# Reading a minibinder's interface with a bacteriophage protein, swap by swap

The target is a bacteriophage protein, or possibly one domain of it.

Target sequence: MITQTQVDEMKRRLKIFHTFEDDHIKSLVEQSYEDIKYRCQDFVVGANVRGTELVYERTRYAYNDALEYFYENFLPQITSFALENMKEVDYEERL

The site is mostly helical. It includes target Tyr38 to Gln41 and a long stretch from Tyr69 to Arg94, with a largely nonpolar middle flanked by acidic residues. The binder has 88 residues and starts out facing this surface with its second and third helices.

Starting binder: MSDIEKKEFYSKLRDELNDLIREARKLYLKKKKSKKVKRLLRLLFFLKQEMESYVKRNNGKEEKVSIEYLELIEEKLKKFKEFIKKLE

Structure prediction before any mutation:
Amino acid sequence: MITQTQVDEMKRRLKIFHTFEDDHIKSLVEQSYEDIKYRCQDFVVGANVRGTELVYERTRYAYNDALEYFYENFLPQITSFALENMKEVDYEERL
Amino acid sequence: MSDIEKKEFYSKLRDELNDLIREARKLYLKKKKSKKVKRLLRLLFFLKQEMESYVKRNNGKEEKVSIEYLELIEEKLKKFKEFIKKLE
């Protein structure tokens, strides 16, 4: 779940100090979370450092109309996060 | 590395990725649509789409991709091969 805490952090990264884009930024962060979750794994934004950074970076690229470059530039981090999660799937299959 | 060598390197990696996709699809059917194998297929298709998108961003010219990018792809393909063997 994306909270105002994540929106405020994203605004800080974008150097935005007003509030009238908050709904738009929240939407971008939510879209980024769903994309990283789909490609890699589910995780808690704000707790999982690697997943959270991918969400914020994807959002920054999306905000700046450069989203295609996010996937090129962060391919190593995306694939690593996805592969490490596949090992952790054994944890779920134990049940 | 020359343009010809880069184009050949890209083609080799694309062919290896396509082989892995075919192998993973066979495993998916054999393992009764395992969640692990489904996630592997999703990741392989993501990699394929990204390789295609990178070439498209370079006007379809495979020789314009960077060597560092190709070496990264090669590394990831080796890890995918290891994962497929573990799932067999």

Every structure and binding effect described here is computed, not measured. Each round is compared with the parent sequence, meaning the best design up to that point.

## Round 1: Arg42Val

Binder Arg42, in helix 2, rests against target Tyr38. Swapping it for valine is predicted to be damaging, and the parent stays. The variant has no reliable modelled placement, but a short, branched side chain probably cannot reach the ring.

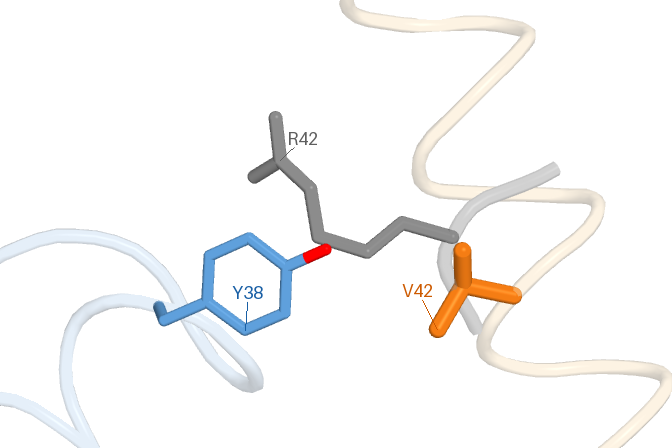
Arg42Val beside target Tyr38, with the old side chain gray, the new one orange and target residues blue. Here and below, any dashes link polar atoms that lie close in one sampled model; the description keeps to bonds found in a majority of the models.

## Round 2: Glu50Lys

Further along helix 2, binder Glu50 touches target Tyr71 and Leu75. Computed binding goes down with lysine, so the swap is dropped. No dependable complex emerges, though a long, charged residue may be a poor match for these nonpolar neighbours.

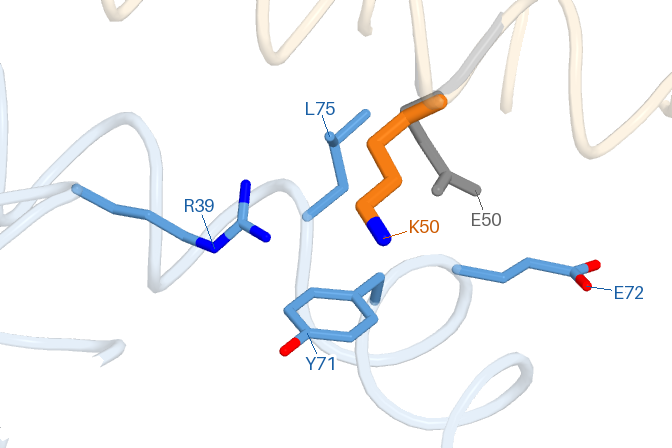
Glu50Lys laid onto the earlier pose, near target Tyr71, Glu72 and Leu75.

## Round 3: Leu43Arg

Binder Leu43, also in helix 2, sits against target Ala82 and Leu83. Arginine is predicted to be damaging and is not kept. Its binding mode is uncertain; burying a large, charged group in a hydrophobic patch is the likely problem.

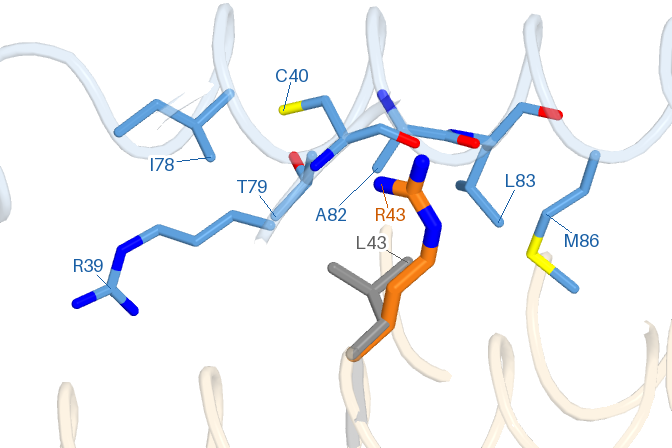
Leu43Arg laid onto the earlier pose, near target Ala82 and Leu83.

## Round 4: Phe83Val

In helix 3, binder Phe83 contacts target Leu83 and Met86. Valine is predicted to be tolerated, with no clear gain, so the parent is unchanged. It still reaches target Met86, suggesting that the full ring is dispensable.

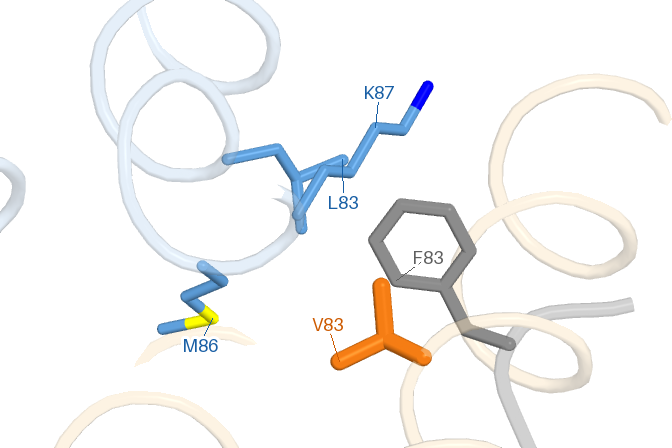
Phe83Val with target Leu83, Met86 and Lys87.

## Round 5: Lys76Gln

Binder Lys76, in helix 3, hydrogen bonds to target Thr79 and Ser80. With glutamine, computed binding goes up, giving a new parent sequence. Gln76 keeps the bond to target Thr79 and touches Pro76, while binder Phe80 gains contact with target Thr79. A neutral amide may suit this uncharged surface better.

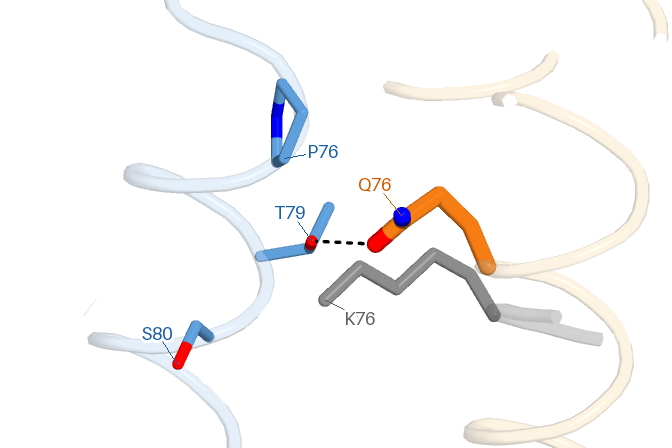
Lys76Gln with target Pro76, Thr79 and Ser80.

## Round 6: Glu50Val

In this parent, binder Glu50 touches target Tyr71 and Leu75 and crowds the like-charged Glu72. Valine is predicted to be advantageous and is carried forward. It nestles against target Tyr71, and binder Tyr69 gains a hydrogen bond to the target's Glu72 backbone. Relieving repulsion probably helps, but lysine also removes the acid, so compact, nonpolar character seems to matter too.

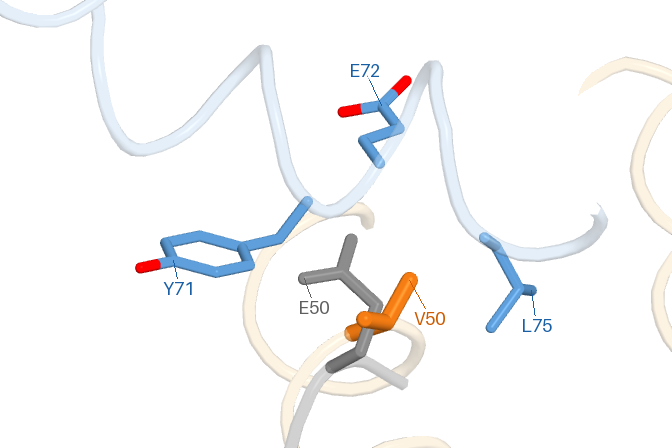
Glu50Val with target Tyr71, Glu72 and Leu75.

## Round 7: Arg39Thr, Arg42Pro, Leu72His and Phe83Val

In helix 2, binder Arg39 hydrogen bonds to target Cys40 and Asn85, and Arg42 to target Tyr38. In helix 3, binder Leu72 touches target Pro76, and Phe83 meets target Leu83 and Met86. Together the swaps lower computed binding, and none is kept. Thr39 touches target Gln41 without the old bonds, Pro42 loses lasting contact, His72 retains target Pro76, and Val83 only grazes its partners. Proline could disturb the helix, but no swap can be singled out.

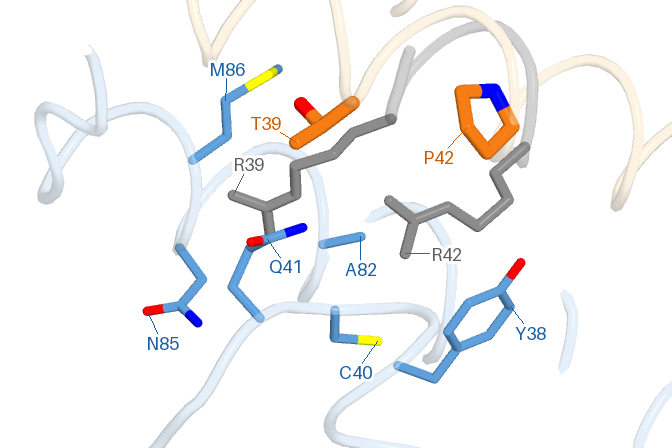
Arg39Thr and Arg42Pro with target Tyr38, Cys40, Gln41 and Asn85.

## Round 8: Phe46Asn, Val50Leu, Tyr54Glu and Gln76Leu

Binder Phe46, in helix 2, lies among target Arg39, Tyr71, Leu75 and Ile78. Binder Val50 touches target Tyr71, Tyr54 touches target Glu72, and Gln76 covers target Leu75 and Pro76. This set is predicted to be severely damaging and is discarded. With no trustworthy pose, removing the central ring and putting an acid beside target Glu72 are only suspects.

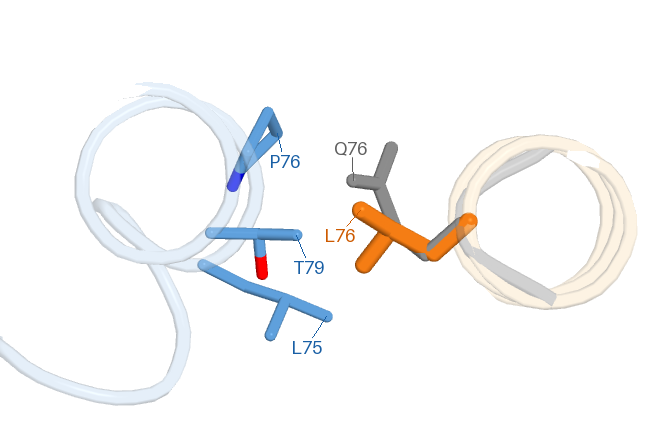
Gln76Leu laid onto the earlier pose, near target Leu75, Pro76 and Thr79.

## Round 9: Leu47Gln

Binder Leu47, in helix 2, leans on target Leu75. Computed binding falls sharply with glutamine, and the parent stands. Gln47 still touches that leucine, but binder Tyr69 loses its hold on target Glu72. A polar amide presumably makes a poor substitute in a hydrophobic contact.

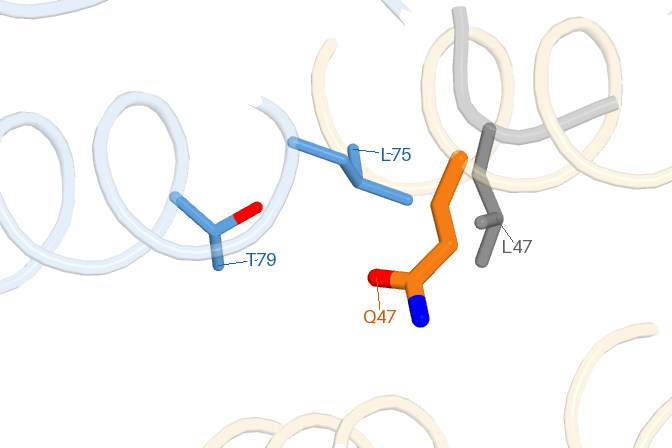
Leu47Gln with target Leu75 and Thr79.

## Round 10: Arg39Ser

Binder Arg39 bonds to the target's Cys40 backbone and Asn85, and touches Met86. Serine is predicted to be advantageous and joins the parent sequence. It hydrogen bonds to target Gln41 and keeps the Met86 contact, while binder Leu43 gains target Thr79. The contacts do not clearly explain why this trade pays off.

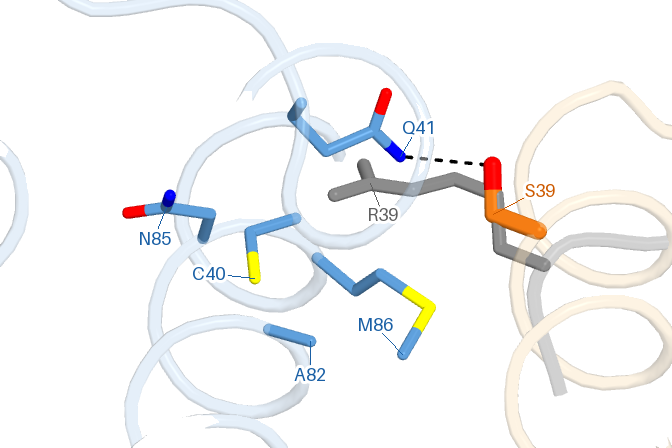
Arg39Ser with target Cys40, Gln41, Asn85 and Met86.

## Round 11: Lys36Ala

Early in helix 2, binder Lys36 touches target Met86 and forms a salt bridge with Asp90. Alanine raises computed binding and is retained. Ala36 sits against target Asp90, and binder Ser34 and the Lys35 backbone now hydrogen bond to target Glu93. The smaller residue may let this end of the helix settle closer, outweighing the lost salt bridge.

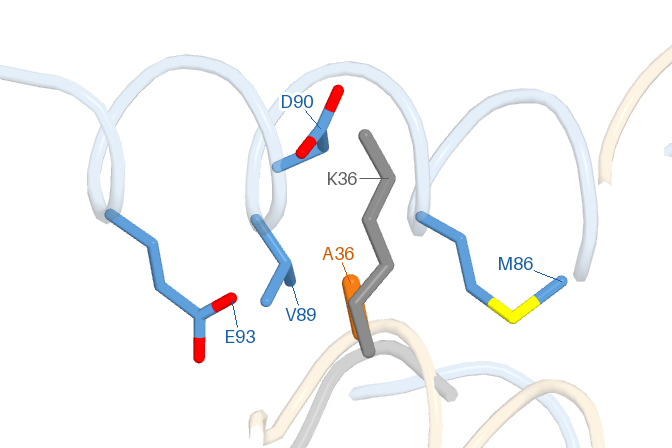
Lys36Ala with target Met86, Asp90 and Glu93.

## Round 12: Leu72Ser

Binder Leu72 covers target Pro76 from helix 3. The prediction for serine is damaging, so leucine stays. Ser72 scarcely reaches the proline, and binder Tyr69 loses its bond to target Glu72. Serine probably offers too little nonpolar surface.

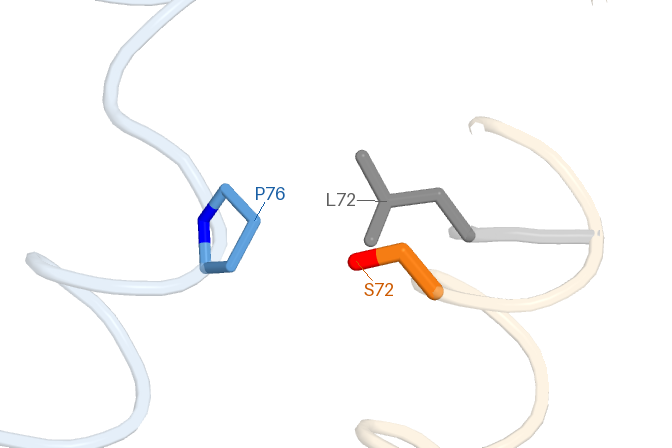
Leu72Ser with target Pro76.

## Round 13: Val50Ala

Binder Val50 rests on target Tyr71. Trimming it to alanine sends computed binding far down, and valine remains. Ala50 leaves the tyrosine and only brushes target Leu75. Being nonpolar is apparently not enough without the bulk to fill the space.

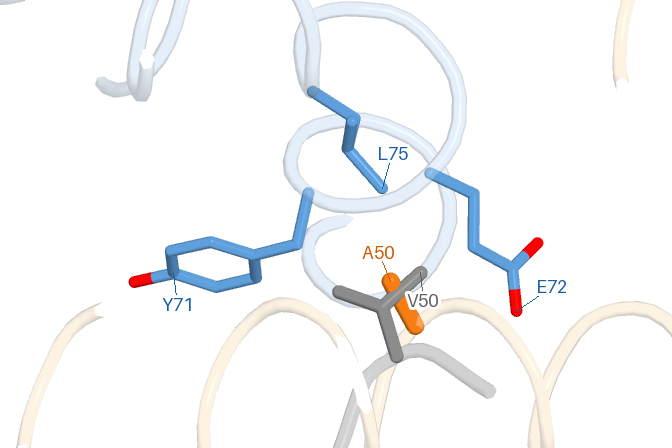
Val50Ala with target Tyr71, Glu72 and Leu75.

## Round 14: Lys12Arg, Lys35Glu, Ser39Arg and Leu47Gln

Binder Lys12, in helix 1, has no lasting target contact. In helix 2, the binder's Lys35 backbone bonds to target Glu93, Ser39 bonds to target Gln41, and Leu47 touches target Leu75. The combination is predicted to be highly damaging and is set aside. Arg12 stays off the interface, Glu35 loses contact, Arg39 bonds to the target's Ala82 backbone, and Gln47 still meets target Leu75. Leu47Gln alone causes a large computed loss in round 9 and could suffice here.

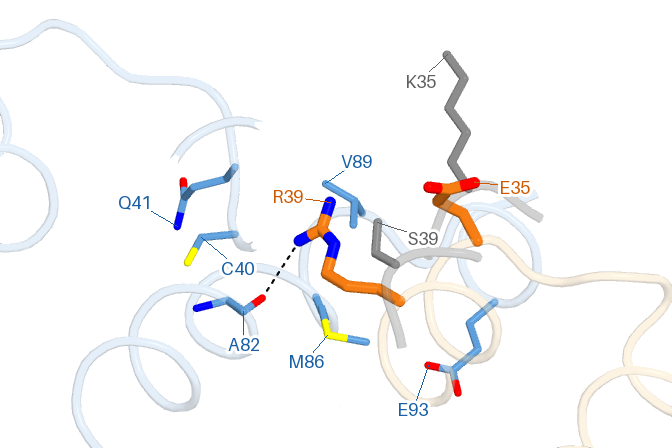
Ser39Arg and Lys35Glu with target Gln41, Ala82, Met86 and Glu93.

## Round 15: Lys31Arg, Ser39Arg, Tyr54Ser and Phe83Val

Binder Lys31, in helix 1, lies near the like-charged target Arg94. Binder Ser39 bonds to target Gln41, Tyr54 touches target Glu72, and Phe83 contacts target Leu83, Met86 and Lys87. Computed binding goes up, and all four swaps enter the parent sequence.

Arg31 forms salt bridges with target Asp90 and Glu93, though it remains near Arg94. Binder Arg39 bonds to target Asn85 and the Cys40 and Ala82 backbones. The Ser54 backbone bonds to target Glu72, and Val83 touches target Leu83. The added polar contacts plausibly help, but the credit belongs to the set, especially since serine is favored at binder position 39 in round 10.

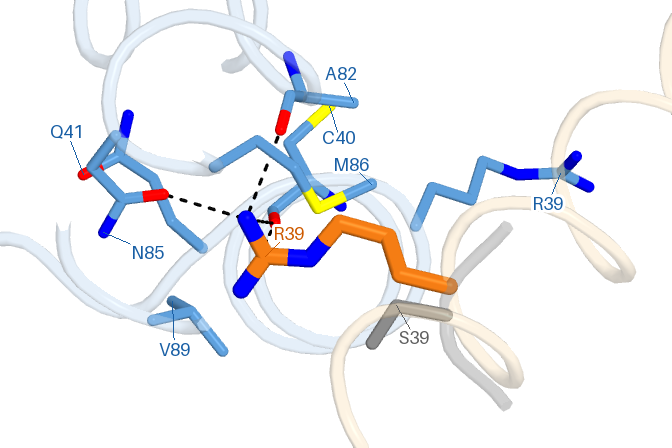
Ser39Arg with target Cys40, Gln41, Ala82, Asn85 and Met86.

## Round 16: Leu87Phe

At the end of helix 3, binder Leu87 touches target Asp90, and its backbone bonds to target Arg94. Phenylalanine is predicted to be strongly damaging and is rejected. The ring meets target Tyr91 instead, while binder Arg31 loses both salt bridges and Ser34 its bond to target Glu93. The extra bulk seems to displace this polar network.

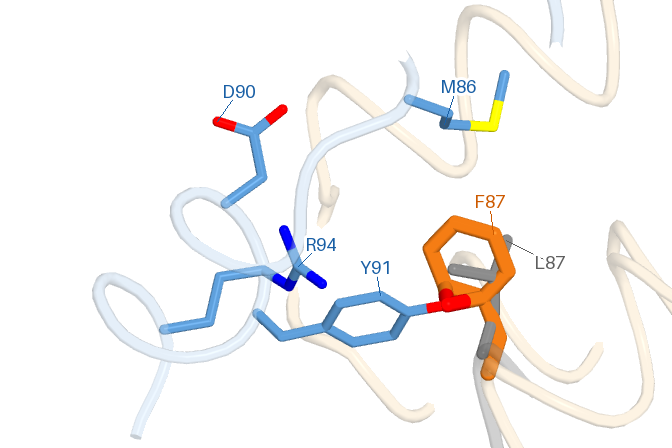
Leu87Phe with target Asp90, Tyr91 and Arg94.

## Round 17: Leu43Trp

Binder Leu43 still sits against target Ala82 and Leu83. With tryptophan, computed binding drops steeply, so the parent holds. Trp43 touches target Leu75, Thr79 and Ala82, but binder Val50 and Tyr69 lose interactions with target Glu72. Taken with the arginine result, this suggests room for only a medium-sized hydrophobic residue.

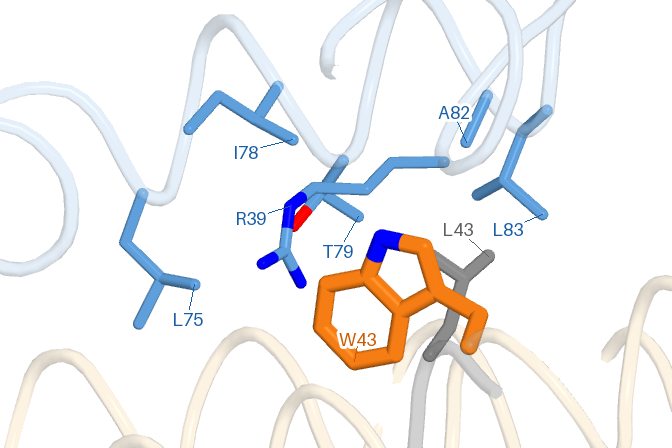
Leu43Trp with target Leu75, Thr79, Ala82 and Leu83.

## Round 18: Lys35Met

Binder Lys35 bonds to target Glu93 through its backbone. Methionine is predicted to be damaging and is not adopted. Met35 touches target Glu93 while its backbone bond shifts to Asp90, and binder Arg31 loses its salt bridge to target Glu93. A positive charge may help position this segment beside the acids.

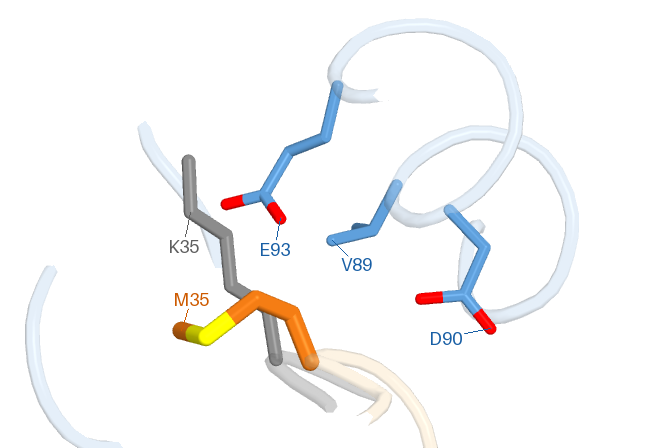
Lys35Met with target Val89, Asp90 and Glu93.

## Round 19: Arg42Lys

Binder Arg42 lies against target Tyr38. Lysine is predicted to be tolerated, leaving computed binding about level and the parent in place. It keeps the contact and bonds to that tyrosine's backbone. Unlike valine, it probably has the necessary reach.

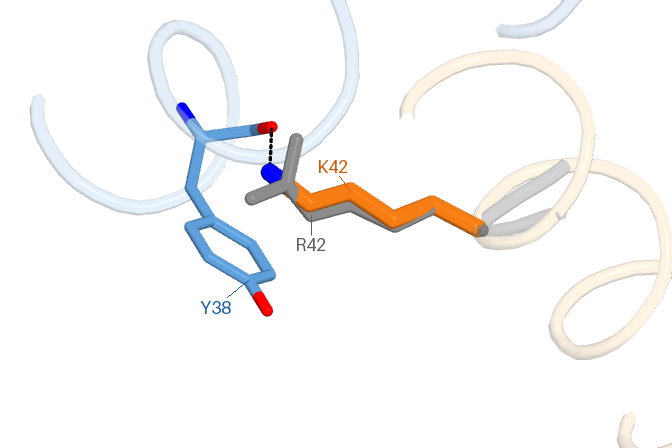
Arg42Lys with target Tyr38.

## The resulting design

The best design overall is the round 15 sequence, with a confidently modelled interface and far better predicted binding than the start. It carries Lys31Arg, Lys36Ala, Glu50Val, Tyr54Ser, Lys76Gln and Phe83Val, with position 39 back at arginine.

Final binder: MSDIEKKEFYSKLRDELNDLIREARKLYLKRKKSKAVKRLLRLLFFLKQVMESSVKRNNGKEEKVSIEYLELIEEQLKKFKEVIKKLE

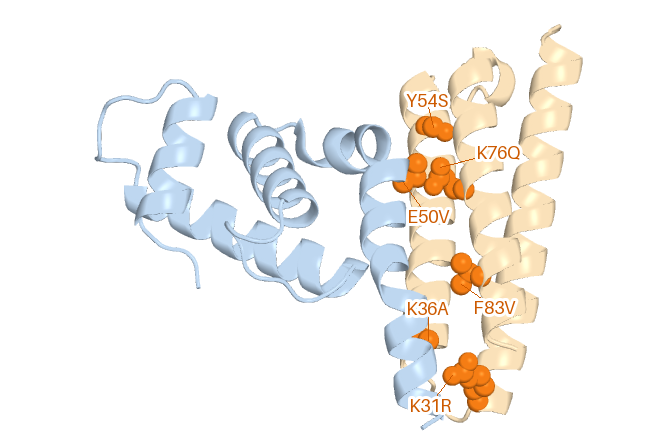
The final complex, with the target pale blue, the binder pale orange and side chains that differ from the start as orange spheres.

## What this target wants from a binder

The predictions favor a closely fitted hydrophobic centre: binder Leu43 on target Ala82 and Leu83, binder Leu47 on target Leu75, binder Val50 on target Tyr71, and binder Leu72 on target Pro76. Binder Phe46 is central too, although it is never changed alone.

Around that centre, they favor a long, basic side chain at binder 42 and neutral glutamine at 76. Binder 39 can hydrogen bond as serine or arginine, depending on context, and 83 accepts valine or phenylalanine. Facing target Asp90 and Glu93, the preferred binder arrangement is a small residue at 36, lysine at 35 and leucine at 87, with Arg31 supplying modelled salt bridges.

The predictions argue against charge at binder 43 or 50, polar replacements for the leucines at 47 and 72, large rings at 43 or 87, and shrinking 42 to valine or 50 to alanine.